# A nanobody against a Paenibacillus carrier domain-containing protein

The target is a carrier domain-containing protein from Paenibacillus.

Target sequence: MNRDAIEHEIAGIIQNMLKLPFVDADTDLIGETGVLDSLTVMRLLAEIERRYDFTLDEDDLTLDSISSIKRLAEWVIHSKQAGQ

Starting nanobody, numbered sequentially rather than by an antibody scheme: EVQLVESGGGLVEAGGSLRLSCVASGLTSRIKIMAWFRQVPGQEREFVSHIIRIGGMTYYADSVKGRFTISRDNAKNAMYLQMNELKPDDTAVYYCAALVRYRADPLDRDEYDFWGQGTQVTVSS

Modelled complex:
């Protein structure tokens, strides 16, 4: 899996979900400056599981894992390799 | 194979407070989200609040925001709803619900996999 391609896909999902004009790999997703709330986090994770056809491993999922697109892409790659 | 048991309901005067508890058992490690819904007889179950596993992020219906606080104790597999400044309109049966998968619409009662039996909350004027 290509990390840059995954980052681009995740950015596209978030842009469409939130109607944002610009989202990149360093955009904060959660926290005071973050663009996601609990509702949108649930939607994002559901779409990731659907798009990449795997079940996300909750034991490794932390707030840091979803803090930015870069971190989330790294976690997706790790979880996909571990689950396969 | 998740079982949910609510407790803490009762009769309280308007302006008062009540704390609901929901204890989960069974395959609790699979729970992604726990939520409170409420139902007035003759109406559909309405979303109140949820708390998600990742980071303990919370969400509230507009009608309860600022008055209700949801929390979770992972060690006890329990979720709580602290209800303050209660109004007669808060009178309902309160249900605990759980999701074991990520879903596109976690405000929708039809998305939830498991439900408790409900606990009655009655707010007198």
């Amino acid at each position: 899996m290509n990390r840059d391609a995954i980052e681009h896909e995740i950015a596209g999902i978030i842009q469409n979900m939130l109607k944002l004009p610009f989202v990149d790999a360093d955009t904060d997703l959660i926290g005071e400056t973050g663009v996601l709330d609990s509702l949108t986090v649930m939607r994002l994770l559901a779409e990731i599981e659907r798009r990449y056809d795997f079940t996300l491993d909750e034991d490794d999922l932390t707030l840091d894992s979803i803090s930015s697109i870069k971190r989330l892409a790294e976690w997706v790659i790790h979880s996909k390799q571990a689950g396969q | 194979e998740v079982q949910l048991v609510e407790s803490g309901g009762g009769l309280v005067e308007a302006g008062g407070s009540l704390r609901l508890s929901c204890v989960a058992s069974g395959l609790t490690s699979r729970i992604k989200i726990m939520a409170w819904f409420r139902q007035v007889p003759g109406q559909e179950r309405e979303f109140v609040s949820h708390i998600i596993r990742i980071g303990g992020m919370t969400y509230y219906a507009d009608s309860v925001k600022g008055r209700f606080t949801i929390s979770r104790d992972n060690a006890k597999n329990a979720m709580y709803l602290q209800m303050n400044e209660l109004k007669p309109d808060d009178t309902a049966v309160y249900y605990c619900a759980a999701l074991v998968r990520y879903r596109a619409d976690p405000l929708d009662r039809d998305e939830y996999d498991f439900w408790g039996q409900g606990t009655q909350v009655t707010v007198s004027s």

Every structure and effect on binding described here is a computed prediction, presumably a fair guess but not a measurement.

## CDR2 and CDR3 along the helix from Ser38 to Arg50

The first step is I52L, in CDR2, where the binder's Ile52 rests against the target's Ser38, Val41 and Met42. The change is predicted to be harmless but brings no gain, so isoleucine stays. Leucine meets the same three residues, probably because it offers the same hydrocarbon volume. Elsewhere, the binder's Met57 gains contact with target Leu63, and its Tyr102 loses contact with target Leu56.

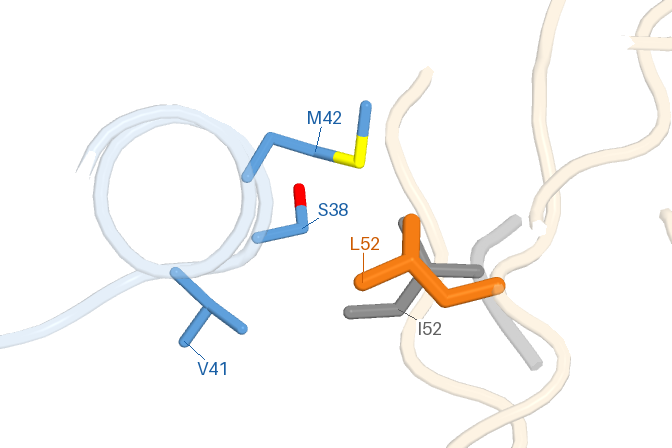
I52L beside Ser38, Val41 and Met42, with the old side chain gray, the new one orange and target residues blue. These views use one predicted model apiece and draw its polar contacts as dashes; the text goes by what most predictions agree on, which may be fewer bonds.

In CDR3, R103V replaces an arginine that only grazes the target's Met42, Arg43 and Ala46. This is predicted to be helpful, and the variant becomes the best design so far. Valine touches the same residues just as lightly, so the contacts do not explain the gain. Removing a positive charge near target Arg43 may contribute.

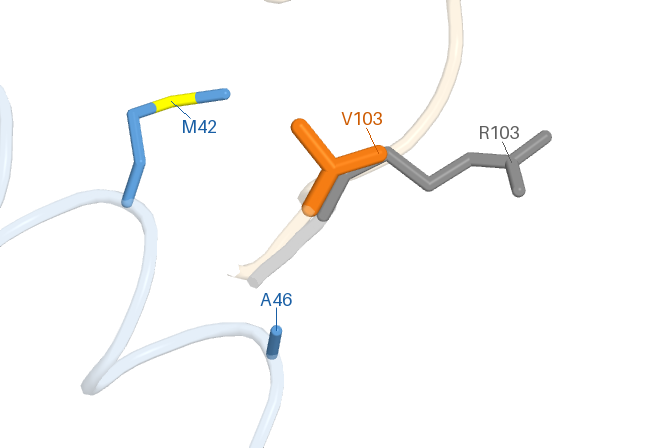
R103V with the target's Met42 and Ala46.

T58S removes a methyl group from a CDR2 threonine in marginal contact with target Ser38. The predicted effect is neutral, and threonine is retained. Serine keeps that faint contact, while the binder's His50 now lies against target Leu39. The methyl group seems to matter little.

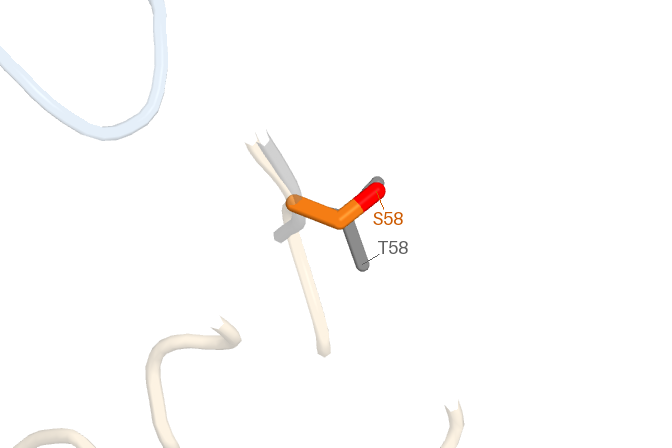
T58S in the binder's CDR2.

A104D puts an acid in CDR3, where Ala104 makes a backbone hydrogen bond to target Arg43. Predicted to be helpful, the change is carried forward. Aspartate preserves the hydrogen bond and adds a salt bridge to target Arg50. A negative charge plausibly suits this arginine-bearing stretch of helix, although an effect on loop shape is also possible.

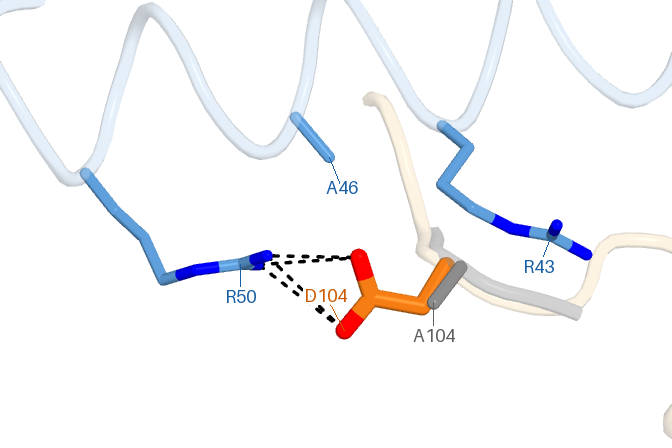
A104D with the target's Arg43, Ala46 and Arg50.

## CDR2 and the hydrophobic surface around Val41 and Leu63

G55Y places an aromatic ring on CDR2 at a glycine that just brushes target Leu63. The change is predicted to be very harmful and is dropped. Tyrosine lies against the target's Leu61, Leu63 and Ile66, but the binder's neighbouring Ile54 loses its contact with Leu63. The ring may compete for a surface that is already well covered, or the loop may need a backbone shape that glycine adopts most easily.

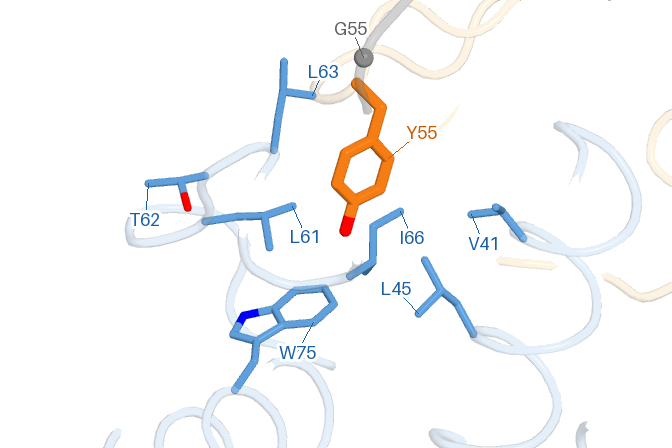
G55Y among target residues including Leu61, Leu63, Ile66 and Trp75.

G55H tries a smaller, more polar ring in place of the same glycine at the edge of target Leu63. It is predicted to be harmful, though less so than tyrosine, and glycine remains. Histidine reaches the target's Ile30 and Ile66, while binder Ile54 picks up target Trp75 and again loses Leu63. Both rings thus disturb the same neighbour, which suggests that their added contacts do not repay the loss of the original fit.

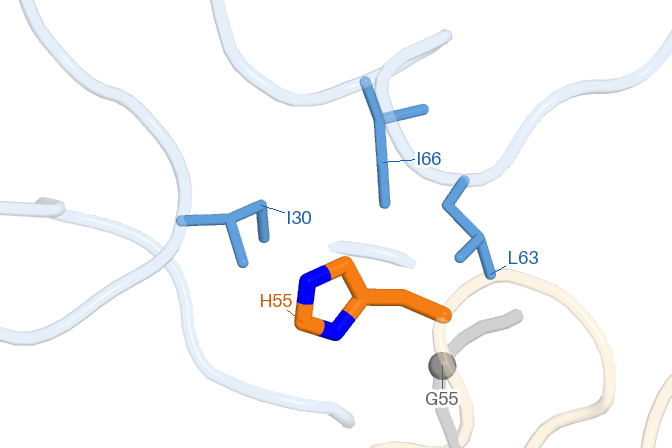
G55H with the target's Ile30, Leu63 and Ile66.

With I52M, a longer, unbranched side chain replaces the isoleucine seated on the target's Ser38, Val41 and Met42. A strongly harmful effect is predicted, so Ile52 is kept. Methionine has the same partners, though the binder's His50 no longer packs against Ser38. Since leucine is tolerated, the site may prefer a compact, branched shape, but the contacts alone do not account for so large a penalty.

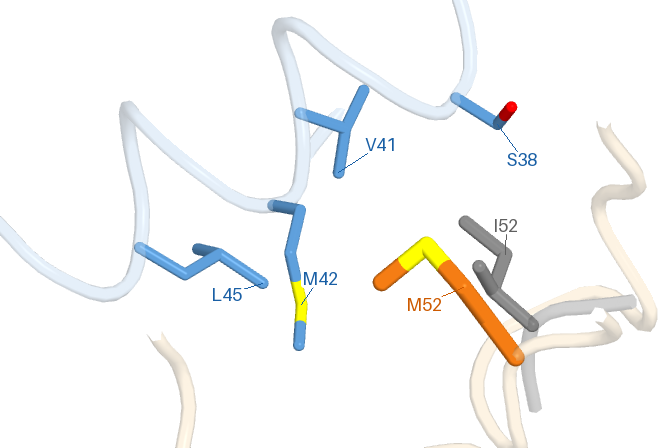
I52M with the target's Ser38, Val41, Met42 and Leu45.

## CDR1 and CDR3 near the loop bearing Asp57 and Glu58

I31V shortens a CDR1 isoleucine that scarcely reaches target Glu58. The modelled result is essentially unchanged, and the change is not adopted. Valine is equally peripheral, so the missing carbon probably contributes little.

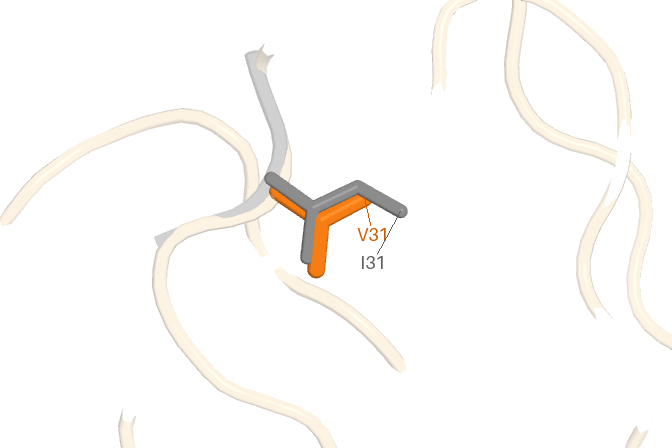
I31V in the binder's CDR1.

V100Y enlarges a CDR3 valine that has no consistent partner on the target. The substitution is predicted to be harmless, with no advantage that would displace valine. Tyrosine only skims target Asp57, apparently burying too little surface to matter.

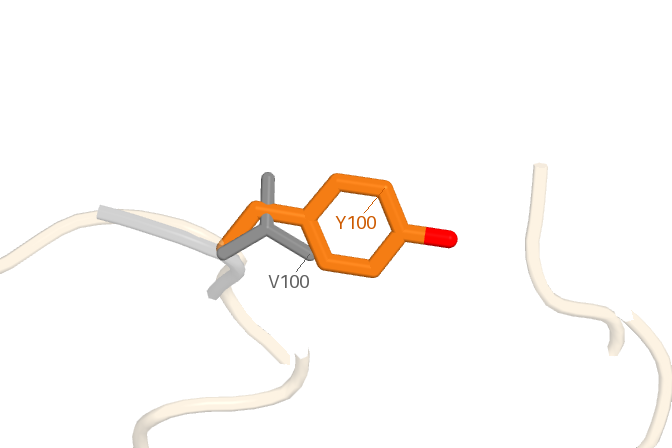
V100Y in the binder's CDR3.

Another tyrosine enters with S29Y, at a CDR1 serine that makes no lasting contact with the target. Predicted binding stays about level, and serine is kept. The ring finds no steady partner either, which suggests that this position lies outside the interface.

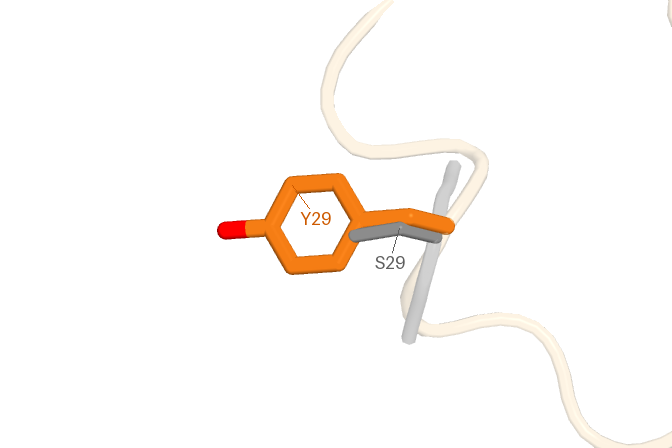
S29Y in the binder's CDR1.

## Around the target's Leu39 and Met42

L107V trims a CDR3 leucine that leans on target Leu39. This is predicted to be harmless, and the best design so far stands. Valine hardly reaches Leu39, and the binder's His50 loses its packing against target Ser38. Neither contact appears essential in this setting.

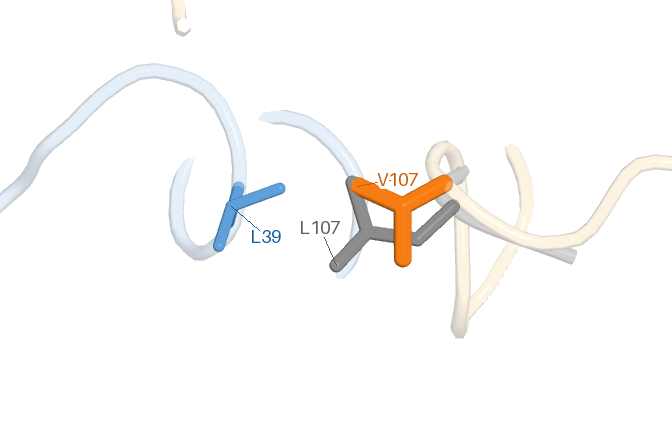
L107V with the target's Leu39.

The binder's Tyr59, in CDR2, also rests on target Leu39, and Y59V exchanges its ring for a small branched group. The change is predicted to be severely harmful and is discarded. Valine still contacts Leu39, while binder His50 loses its packing against target Ser38. That same loss is tolerated in the previous step, so it is unlikely to be the whole cause. The broad ring may cover Leu39 or brace nearby binder residues in a way that valine cannot.

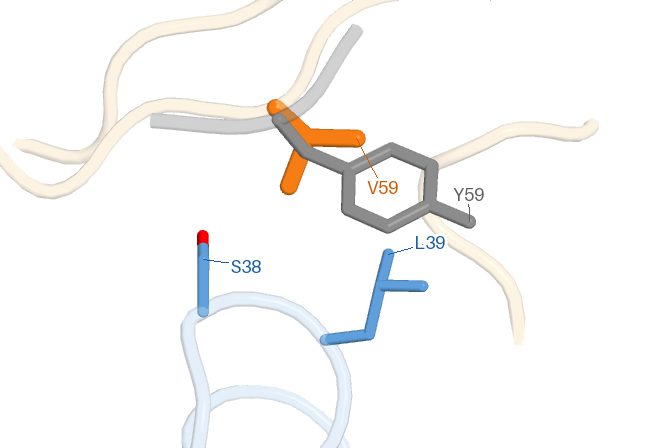
Y59V with the target's Ser38 and Leu39.

I33A cuts a CDR1 isoleucine, packed against target Met42, down to a methyl side chain. It is predicted to be helpful and joins the best design so far. Alanine still touches Met42, and binder Thr58 regains a backbone hydrogen bond to target Ser38 that is present in the starting design. The binder's Asp104 also now lies near the like charge of target Glu47. Less bulk beside Met42 may let the helix settle more comfortably, outweighing any repulsion.

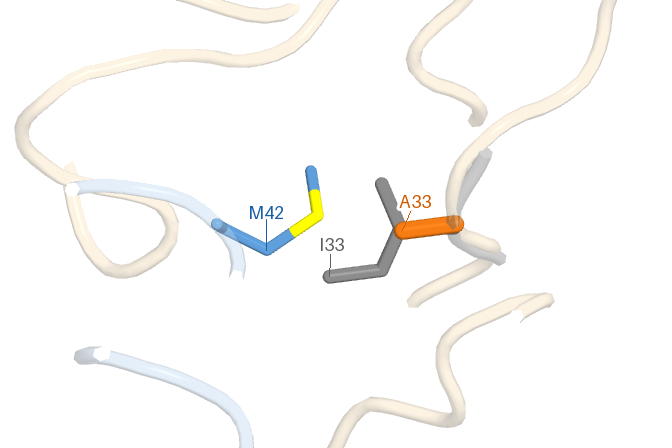
I33A with the target's Met42.

## The target's Glu58 and the helix around Ala46

R53K swaps one positive residue for another in CDR2, where Arg53 both packs against target Glu58 and forms a salt bridge with it. The swap is predicted to be neutral, and arginine stays. Lysine keeps the salt bridge without the packing, and binder Asp104 is no longer close to target Glu47. Charge may matter more here than the exact shape of the side chain.

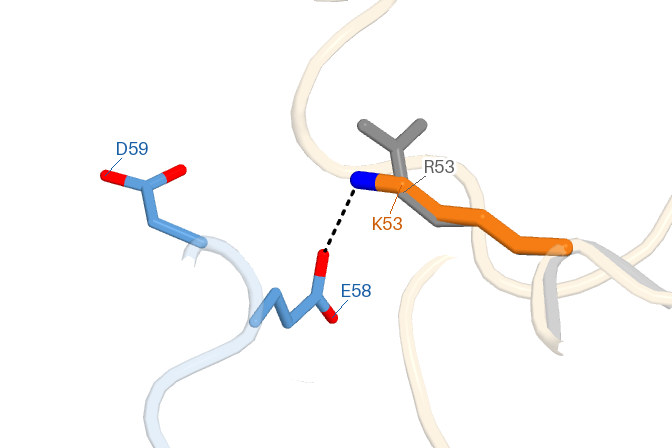
R53K with the target's Glu58 and Asp59.

D104P removes the CDR3 aspartate that pairs with target Arg50 and sits near target Glu47. The change is predicted to be harmless but no improvement, so Asp104 remains. Proline makes only glancing contact with the target's Arg43 and Ala46. Losing an attraction and a repulsion together may roughly cancel, or proline's rigidity may compensate. Either way, the salt bridge appears dispensable.

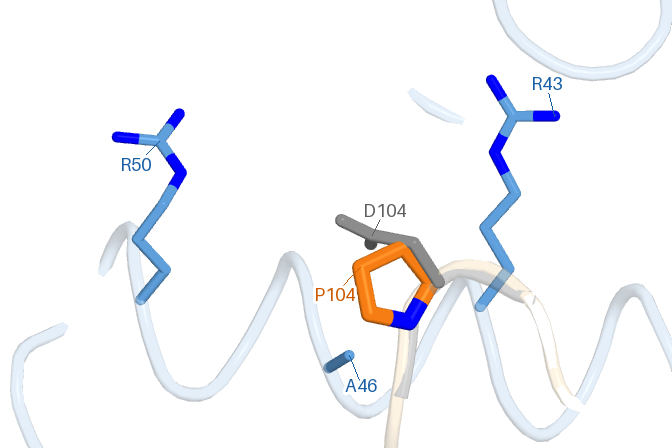
D104P with the target's Arg43, Ala46 and Arg50.

Y102P puts proline in place of a CDR3 tyrosine that contacts the target's Met42, Leu45, Ala46, Leu56 and Leu61 and hydrogen-bonds to its Glu58. The predicted effect is harmful, and tyrosine is retained. Proline keeps Leu45 and Ala46 and adds target Glu49, but gives up the other partners. Binder Ile54 gains target Leu45, while binder Lys32 loses its salt bridge to Glu58. The small ring probably cannot span the target's helix and adjoining loop as tyrosine does.

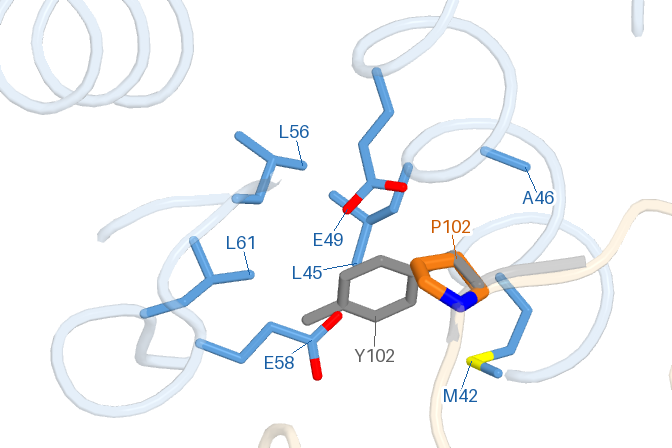
Y102P with the target's Met42, Leu45, Ala46, Glu49, Leu56, Glu58 and Leu61.

## The interface as a whole

The best design overall combines I33A, R103V and A104D. It is predicted to bind far better than the starting nanobody, and its interface is modelled with confidence.

Its sequence is: EVQLVESGGGLVEAGGSLRLSCVASGLTSRIKAMAWFRQVPGQEREFVSHIIRIGGMTYYADSVKGRFTISRDNAKNAMYLQMNELKPDDTAVYYCAALVRYVDDPLDRDEYDFWGQGTQVTVSS

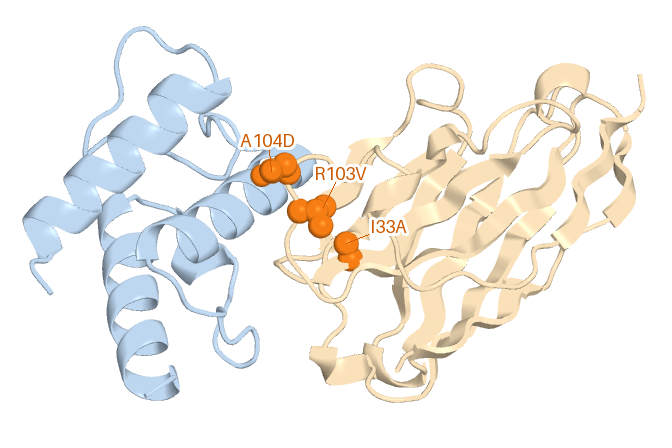
The final complex, with the target pale blue, the binder pale orange and the side chains changed by I33A, R103V and A104D as orange spheres.

The predictions favor a binder that covers the target's hydrophobic surface with closely fitting side chains. On the binder, this means a branched aliphatic residue at 52 over target Val41 and Met42, with Met57 alongside and Ile54 against target Leu61, Leu63 and Ile66. Tyrosine is preferred at 59, on target Leu39, and at 102, between helix and loop. Smaller residues are favored at two positions near target Met42: alanine at 33 and valine at 103.

Polar contacts border this surface. The binder's His50 and Thr58 hydrogen-bond to target Ser38, and positive side chains at 32 and 53 pair with target Glu58. At binder position 104, aspartate and proline are expected to serve about equally well.

The changes to avoid in the binder, by these predictions, are a bulky ring in place of Gly55, methionine at 52, valine at 59 and proline at 102. The substitutions tried at 29, 31, 58, 100 and 107 make little predicted difference.